The target is UPF0235 protein GX774_09790, from bacteria.

Target sequence: MKRNVHKPADGAATALLRVRVQPRASRSEITGWREGVLQVRLTAPPVEGAANAACTELLADTLKVAKSAITLVAGAKAREKSFRITGLTQAEAERRLNLILG

Starting minibinder sequence: MSEEERRERRRELRREQIRDYEEEIRASEKVLKRGIRLTIFYLITAIKNPGGNYARKARKMFEFVKSNHTYLMTLKEVKREAEQRL

This is the structural model for those sequences.
Amino acid sequence: MKRNVHKPADGAATALLRVRVQPRASRSEITGWREGVLQVRLTAPPVEGAANAACTELLADTLKVAKSAITLVAGAKAREKSFRITGLTQAEAERRLNLILG
Amino acid sequence: MSEEERRERRRELRREQIRDYEEEIRASEKVLKRGIRLTIFYLITAIKNPGGNYARKARKMFEFVKSNHTYLMTLKEVKREAEQRL
């Protein structure tokens, strides 16, 4: 099995987003950057899959991309996770995140 | 669980992450290689068929190659950082 369910789209820009997740939060939100890692709070319980799916949904909504454009590439069982974002350059992904953080 | 056991669990999770990064790097290298081949193919084809859109396809594929190269380099840096924390 090469990679997870979805392959990168040919001809599309790609970004890597590192995230640290705090589950069981009172609300889901992106709270800021710490040493290049996006800090994220999720209401989802710390159950494998639930936290990953909730993080994917929050990132898709925030970045204004389809959920299918976001692939978990590392850290399925860890608080620190890495996601591939298809369709955005690294600079564009960071710009969109920085706009919502103020 | 003891503090030592927690530290060893964290190391094991980091080793798993490093293996995940290695897999993604290998996949990204394949995508990059294919993108380079397609860029060259489109350039050659544009010379042979100047009335088509192959020059545009070559330019678009080259932009993809540049983005994927940056992604690959970022992956390697992140993997290196994880290795240093073992």

Every structure and binding outcome here is computed, not measured.

## Mutant 1: Tyr71 to Gln

Is predicted binding enhanced by changing the binder's Tyr71 to Gln?

Prediction: No, it is greatly diminished. On the binder's second helix, Tyr71 lies against target Thr14, Ala15, Leu16 and Arg84. With Gln, the binder has no reliable placement on the target. A slimmer, polar side chain probably cannot cover this patch as a broad ring does. The starting design remains the parent, the design that new edits build on.

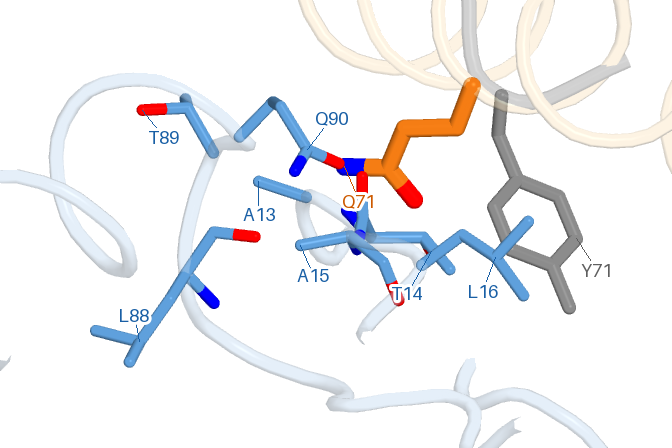
Tyr71 to Gln overlaid on the parent's pose, with the old side chain gray, the new one orange, and target residues including Thr14, Ala15 and Leu16 blue. In every panel, a dashed line is a polar contact in that particular model; some don't hold up in repeat predictions, and the text doesn't count them.

## Mutant 2: Thr74 to Met

Is the Thr74 to Met mutant predicted to bind more strongly?

Prediction: Yes, it appears to bind more strongly. Thr74, on the second helix, touches target Leu16. Met keeps that contact and also reaches target Gln90, while binder Phe64 picks up target Ala9. The longer, flexible side chain plausibly covers more of this surface. This mutant becomes the parent.

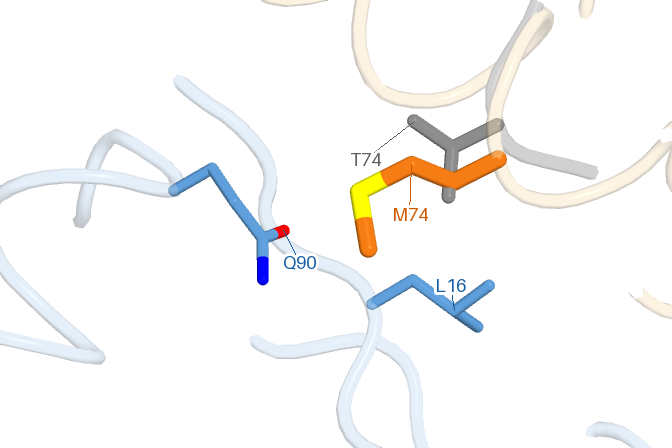
Thr74 to Met, with target Leu16 and Gln90.

## Mutant 3: Tyr21 to Trp, Ser67 to Leu

Briefly: what do Tyr21 to Trp and Ser67 to Leu do for binding?

Prediction: They impair it severely, leaving no convincing complex. In the parent, first-helix Tyr21 rests against target Ala74 and Ser82 and hydrogen bonds to the latter. Second-helix Ser67 touches target Ala13 and hydrogen bonds to the target backbone at Thr14. Both edits remove a hydroxyl and add bulk, so either could be responsible. Neither is kept.

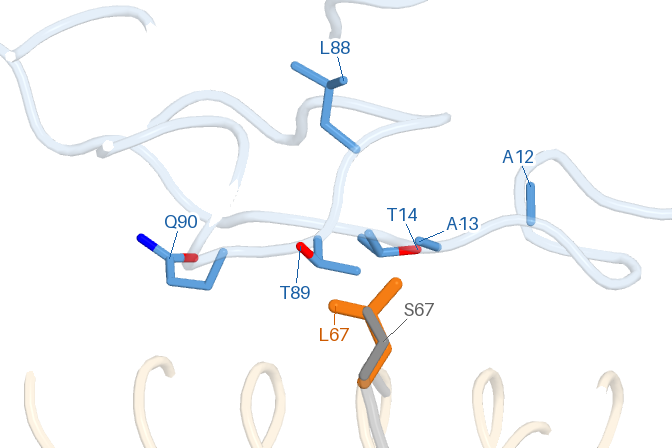
Ser67 to Leu overlaid on the parent's pose, near target Ala12, Ala13 and Thr14.

## Mutant 4: Thr70 to Ile

After Thr70 to Ile, would you say the binder attaches better than before?

Prediction: No, about as before. Thr and Ile alike only graze target Gln90 from the second helix, so the extra hydrophobic surface probably has little to cover. Binder Phe64 loses target Ala9 at no apparent cost. The parent stays.

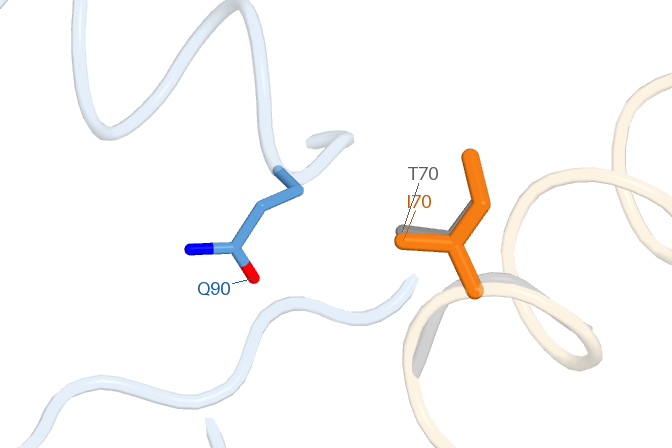
Thr70 to Ile, with target Gln90.

## Mutant 5: Glu24 to Met, Ser67 to Val

Is binding enhanced by Glu24 to Met together with Ser67 to Val?

Prediction: No, it is sharply diminished, and the binder's position becomes uncertain. First-helix Glu24 normally touches target Val73 and forms a salt bridge with target Arg84. Met has no charge for that bridge, and Val lacks the hydroxyl of Ser67. Their effects cannot be separated here, and both edits are dropped.

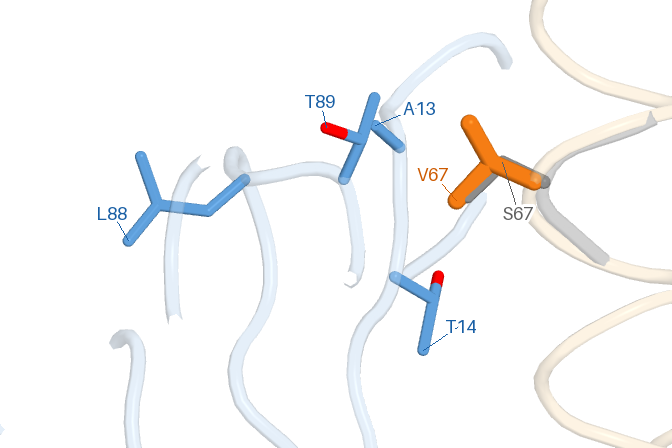
Ser67 to Val overlaid on the parent's pose, near target Ala13, Thr14, Leu88 and Thr89.

## Mutant 6: Phe41 to Tyr, Met74 to Thr

Is the mutant with Phe41 to Tyr and Met74 to Thr predicted to bind more strongly?

Prediction: No, it appears to bind more weakly. First-helix position 41 has no consistent target contact with either ring. Thr74 keeps target Leu16 but gives up target Gln90. Since that undoes the edit tested alone in mutant 2, it is the likelier cause. The parent keeps Phe41 and Met74.

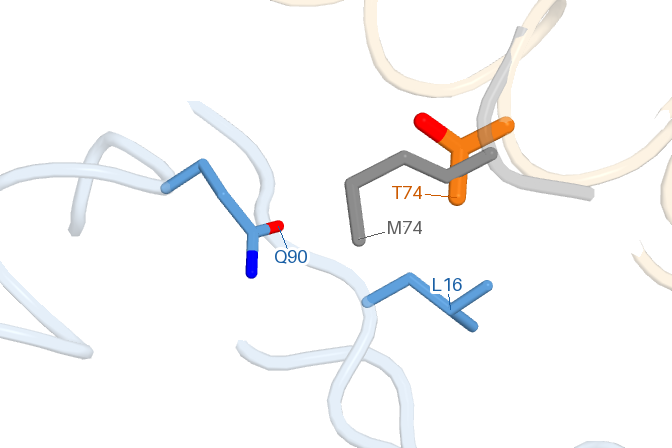
Met74 to Thr, with target Leu16 and Gln90.

## Mutant 7: Tyr21 to Ser, Ser67 to Thr

In short: how do Tyr21 to Ser and Ser67 to Thr affect binding?

Prediction: They impair it greatly. Ser21 only brushes target Ala74 and no longer reaches target Ser82. Thr67 still touches target Ala13 but, despite its hydroxyl, loses the backbone hydrogen bond to target Thr14. Binder Gln17 also lets go of target Gly75 and Glu80. With contacts lost on both helices, neither edit can take sole blame. Both are discarded.

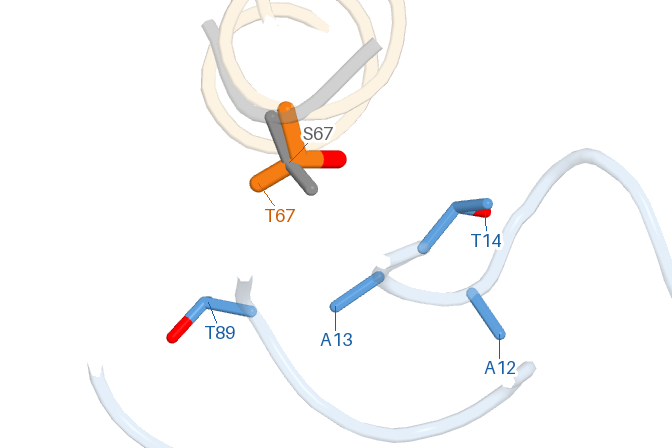
Ser67 to Thr, with target Ala12, Ala13, Thr14 and Thr89.

## Mutant 8: Gln17 to Leu

Does the binder attach better after Gln17 to Leu?

Prediction: No, about as before. First-helix Gln17 touches target Gly75 and hydrogen bonds to the target backbone at Glu80, whereas Leu leans on target Ala74. Meanwhile, binder Asp20 gains a hydrogen bond to the backbone of target Gly75, and binder Glu23 a salt bridge to target Arg3. These trades may cancel out. The parent stays.

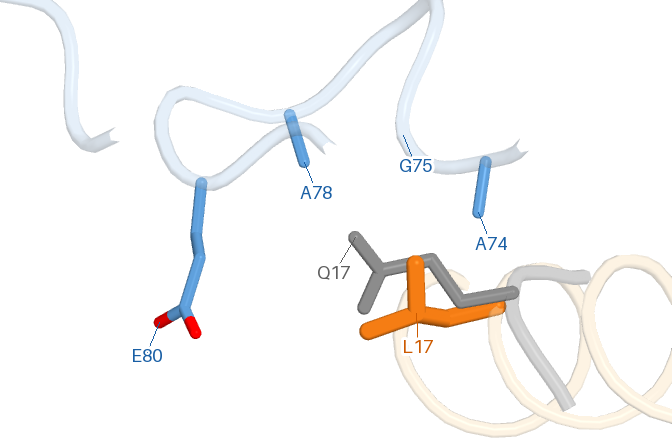
Gln17 to Leu, with target Ala74, Gly75, Ala78 and Glu80.

## Mutant 9: Asp20 to Leu

Is binding enhanced by Asp20 to Leu?

Prediction: No, it is greatly diminished, with no dependable bound arrangement. First-helix Asp20 sits against target Ala74, a contact that Leu might seem to suit, so the contacts do not explain this result. The small size or charge of Asp may matter, and the parent retains it.

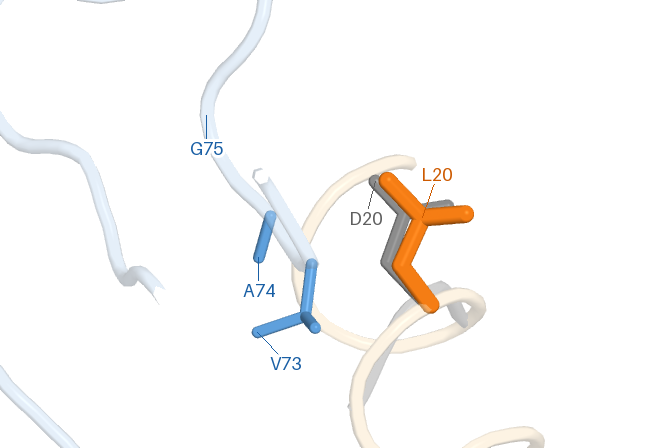
Asp20 to Leu overlaid on the parent's pose, near target Val73, Ala74 and Gly75.

## Mutant 10: Glu16 to Ile, Phe64 to Glu

Are Glu16 to Ile and Phe64 to Glu predicted to strengthen binding?

Prediction: No, it appears comparable. On the first helix, Ile16 gives up a salt bridge to target Lys77. On the second, Glu64 still meets target Gly11 and Ala12, though not Ala9, and Met74 slips off target Leu16. New hydrogen bonds from binder Asn68 to target Thr14 and the Ala12 backbone may compensate. Neither edit is kept.

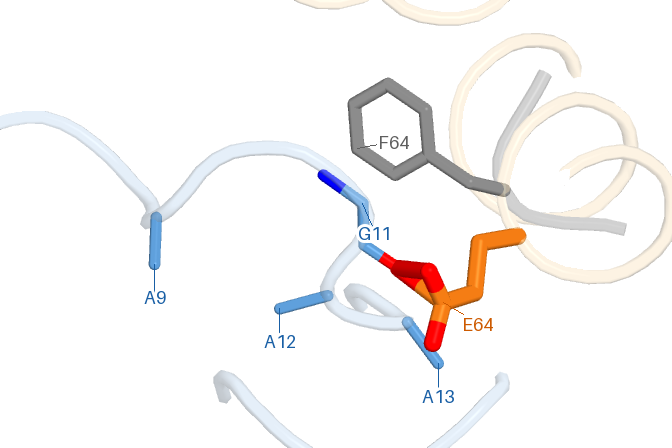
Phe64 to Glu, with target Ala9, Gly11, Ala12 and Ala13.

## Mutant 11: Phe64 to His, Leu75 to Met

Briefly: what do Phe64 to His and Leu75 to Met do for binding?

Prediction: No appreciable effect. His64 lies along the target loop from Gly11 to Ala13, hydrogen bonding to the Gly11 backbone. Farther along the second helix, Met75 touches target Leu16 just as Leu did. Binder Asn68 gains a hydrogen bond to target Thr14, while binder Tyr21 loses its packing against target Ser82. Added hydrogen bonds evidently do not guarantee a gain, and the parent stays.

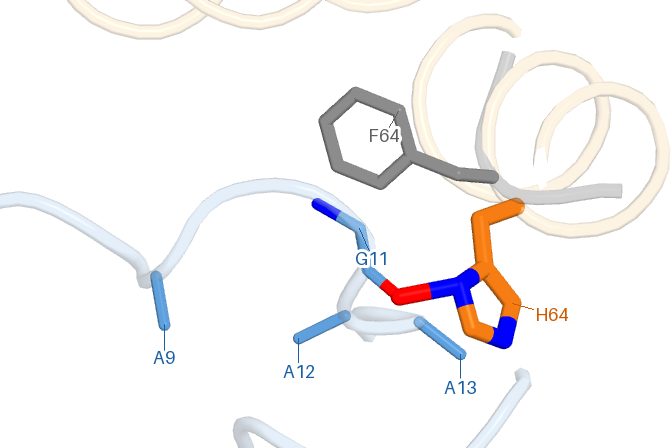
Phe64 to His, with target Ala9, Gly11, Ala12 and Ala13.

## Mutant 12: Arg9 to Met, Glu16 to Leu

After Arg9 to Met and Glu16 to Leu, would you expect the binder to attach better?

Prediction: No, about as before. First-helix position 9 makes no lasting target contact either way, and Leu16 abandons target Lys77. As in mutant 10, that salt bridge seems dispensable, perhaps because water competes well for charges beside a loop. Both edits are left behind.

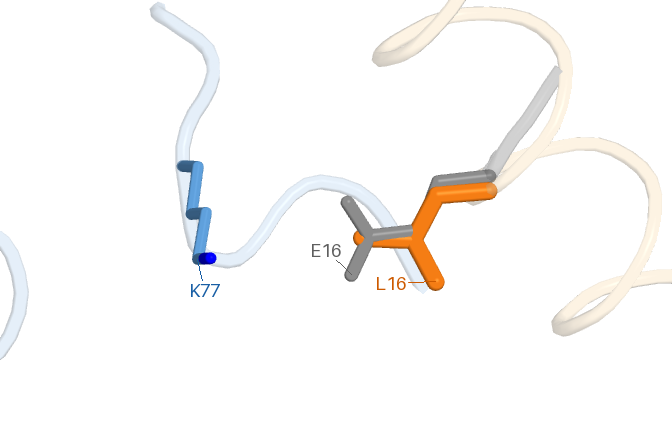
Glu16 to Leu, with target Lys77.

## Mutant 13: Glu24 to Thr, Glu81 to Asp

Is binding enhanced by Glu24 to Thr with Glu81 to Asp?

Prediction: No, it is severely diminished, and no trustworthy complex emerges. In the parent, Glu24 pairs with target Arg84, and second-helix Glu81 with target Arg18. Thr removes the charge and Asp shortens the reach, so either salt bridge could suffer. The parent keeps both glutamates.

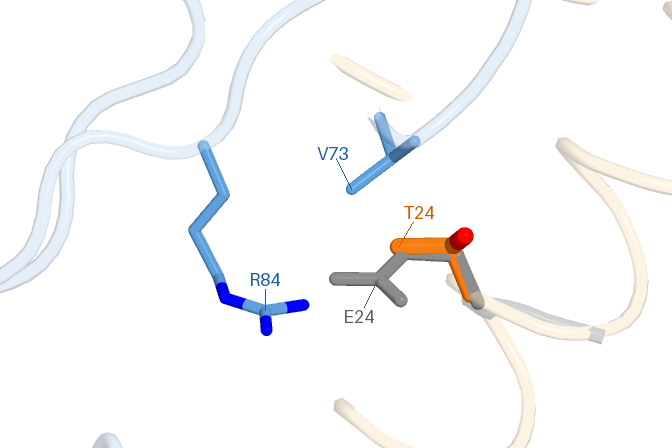
Glu24 to Thr overlaid on the parent's pose, near target Val73 and Arg84.

## Mutant 14: Glu24 to Ile

Is the Glu24 to Ile mutant predicted to bind more strongly?

Prediction: No, it appears to bind far more weakly, with no reliable placement. Ile might suit target Val73, but it cannot pair with target Arg84. Replacing Glu24 is enough on its own here, which suggests that its charge matters and fits mutants 5 and 13. The edit is dropped.

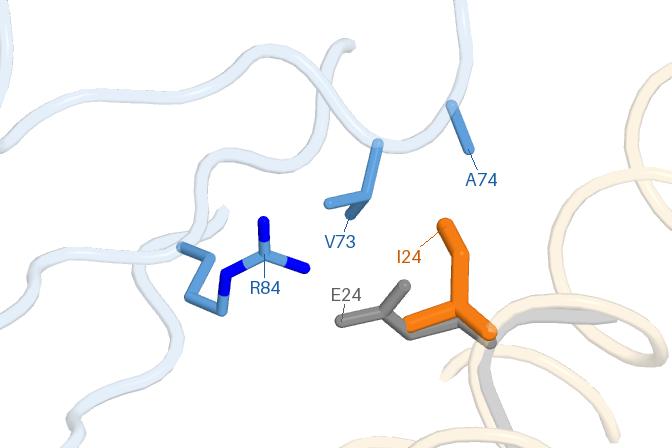
Glu24 to Ile overlaid on the parent's pose, near target Val73, Ala74 and Arg84.

## Mutant 15: Ser28 to Thr, Met61 to Glu

In short: how do Ser28 to Thr and Met61 to Glu affect binding?

Prediction: They improve it. Neither original residue consistently meets the target. Now first-helix Thr28 grazes target Pro8, and second-helix Glu61 grazes target Gly11. Binder Phe64 trades target Ala9 for Ala13, and binder Asn68 hydrogen bonds to target Thr14 and the Ala12 backbone.

The target loop may be better seated, although the same Asn68 bonds appear in mutant 10 without a net gain. Neither edit can be credited alone, and both join Met74 in the new parent.

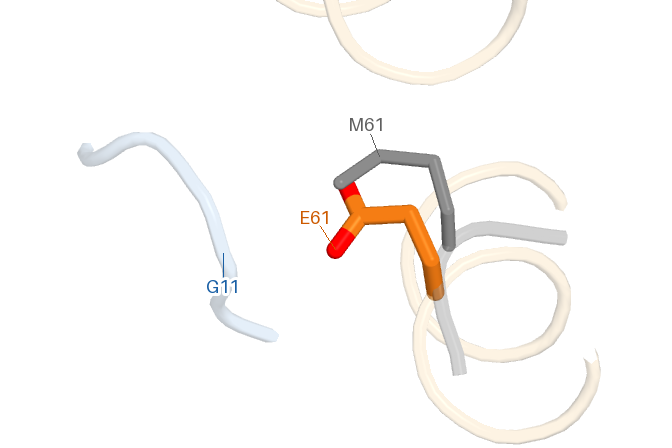
Met61 to Glu, with target Gly11.

## Mutant 16: Glu16 to Asp, Tyr71 to Arg

Does the binder attach better after Glu16 to Asp and Tyr71 to Arg?

Prediction: No, it attaches much less well and cannot be placed with confidence. Glu16 only skims target Lys77 in this parent, while Tyr71 still spans target Thr14 to Leu16 and Arg84. Mutant 1 makes the lost ring the main suspect, and Arg would also bring positive charge near target Arg84, but this pair does not isolate the cause. Neither edit is kept.

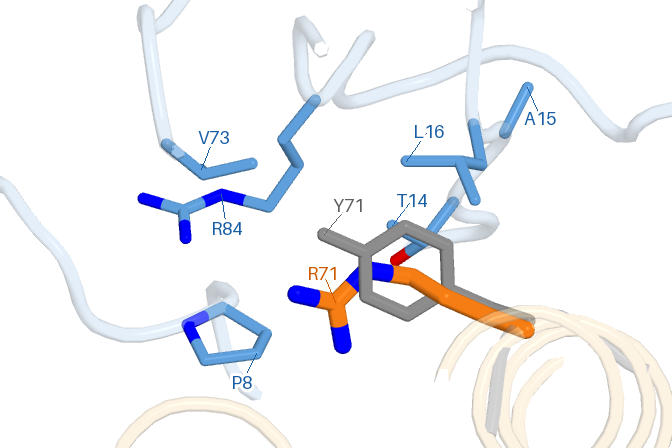
Tyr71 to Arg overlaid on the parent's pose, near target Thr14, Ala15, Leu16 and Arg84.

## Mutant 17: Thr28 to Leu, Met74 to Phe

Is binding enhanced by Thr28 to Leu with Met74 to Phe?

Prediction: No, it is greatly diminished. Leu28 loses the light touch on target Pro8. Phe74 still meets target Leu16 and Gln90, but the binder shifts. Its Phe64 leaves target Ala12 and Ala13 for Pro8, and its Asn68 loses the backbone bond to target Ala12. A new salt bridge from binder Arg85 to target Glu80 does not rescue it. Extra bulk at either position may force the shift, and the parent stays.

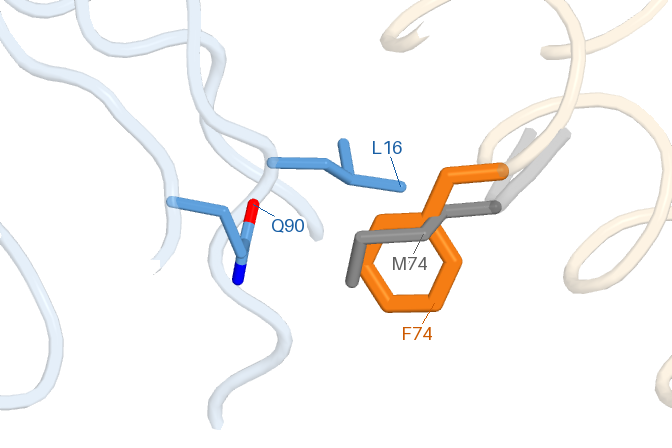
Met74 to Phe, with target Leu16 and Gln90.

## Mutant 18: Phe64 to Val

Is the Phe64 to Val mutant predicted to bind more strongly?

Prediction: No, it appears comparable. Val keeps contact with target Gly11 and Ala12 but not Ala13. These small loop residues probably offer no pocket that rewards a ring, which fits the tolerance of Glu and His here. The parent retains Phe64.

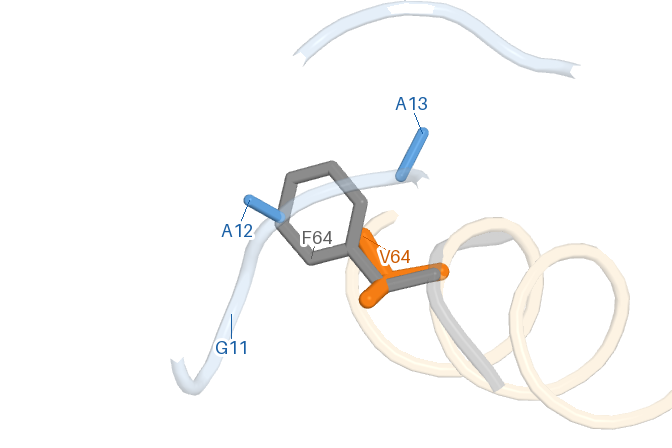
Phe64 to Val, with target Gly11, Ala12 and Ala13.

## Mutant 19: Phe64 to Ile, Thr70 to Ile

Briefly: what do Phe64 to Ile and Thr70 to Ile do for binding?

Prediction: Essentially nothing. Like Val, Ile64 holds target Gly11 and Ala12 and lets go of Ala13. Position 70 again only brushes target Gln90. Both sites seem permissive, and neither edit is carried forward.

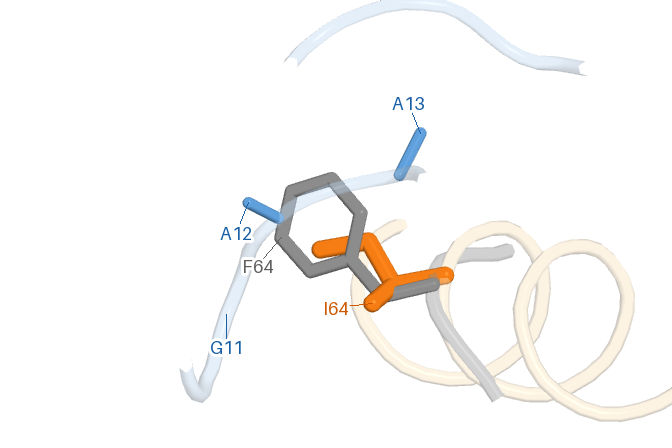
Phe64 to Ile, with target Gly11, Ala12 and Ala13.

## What this target wants

The best design overall is mutant 15, carrying Ser28 to Thr, Met61 to Glu and Thr74 to Met. It is predicted to bind far better than the starting design, and its interface is modelled with confidence.

Final sequence: MSEEERRERRRELRREQIRDYEEEIRATEKVLKRGIRLTIFYLITAIKNPGGNYARKARKEFEFVKSNHTYLMMLKEVKREAEQRL

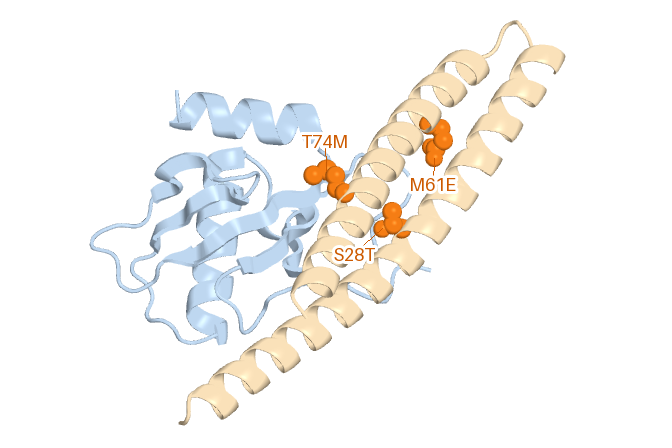
The final complex, with the target pale blue, the binder pale orange and side chains that differ from the start as orange spheres.

The predictions favor two helices laid across the target's strands and its loop from Pro8 to Ala13. Single edits most clearly support an aromatic Tyr71 over target Thr14 to Leu16, an acidic Glu24 facing target Arg84, a small Asp20 beside target Ala74, and a long, flexible Met74 reaching target Leu16 and Gln90.

Paired edits give less direct support to Tyr21, which hydrogen bonds to target Ser82, and to a small Ser67 bonded to the target backbone. Thr28 and Glu61 are favored together at the loop's edge. Glu81 complements target Arg18, though its own contribution is untested.

The predictions argue against Gln at binder position 71, Leu at 20 and uncharged residues at 24. Every mutant that replaces Ser67 also fares badly, as does Leu28 combined with Phe74. Binder positions 9, 16, 17, 64, 70 and 75 can accept substitutions, but none of those tried brings a predicted gain.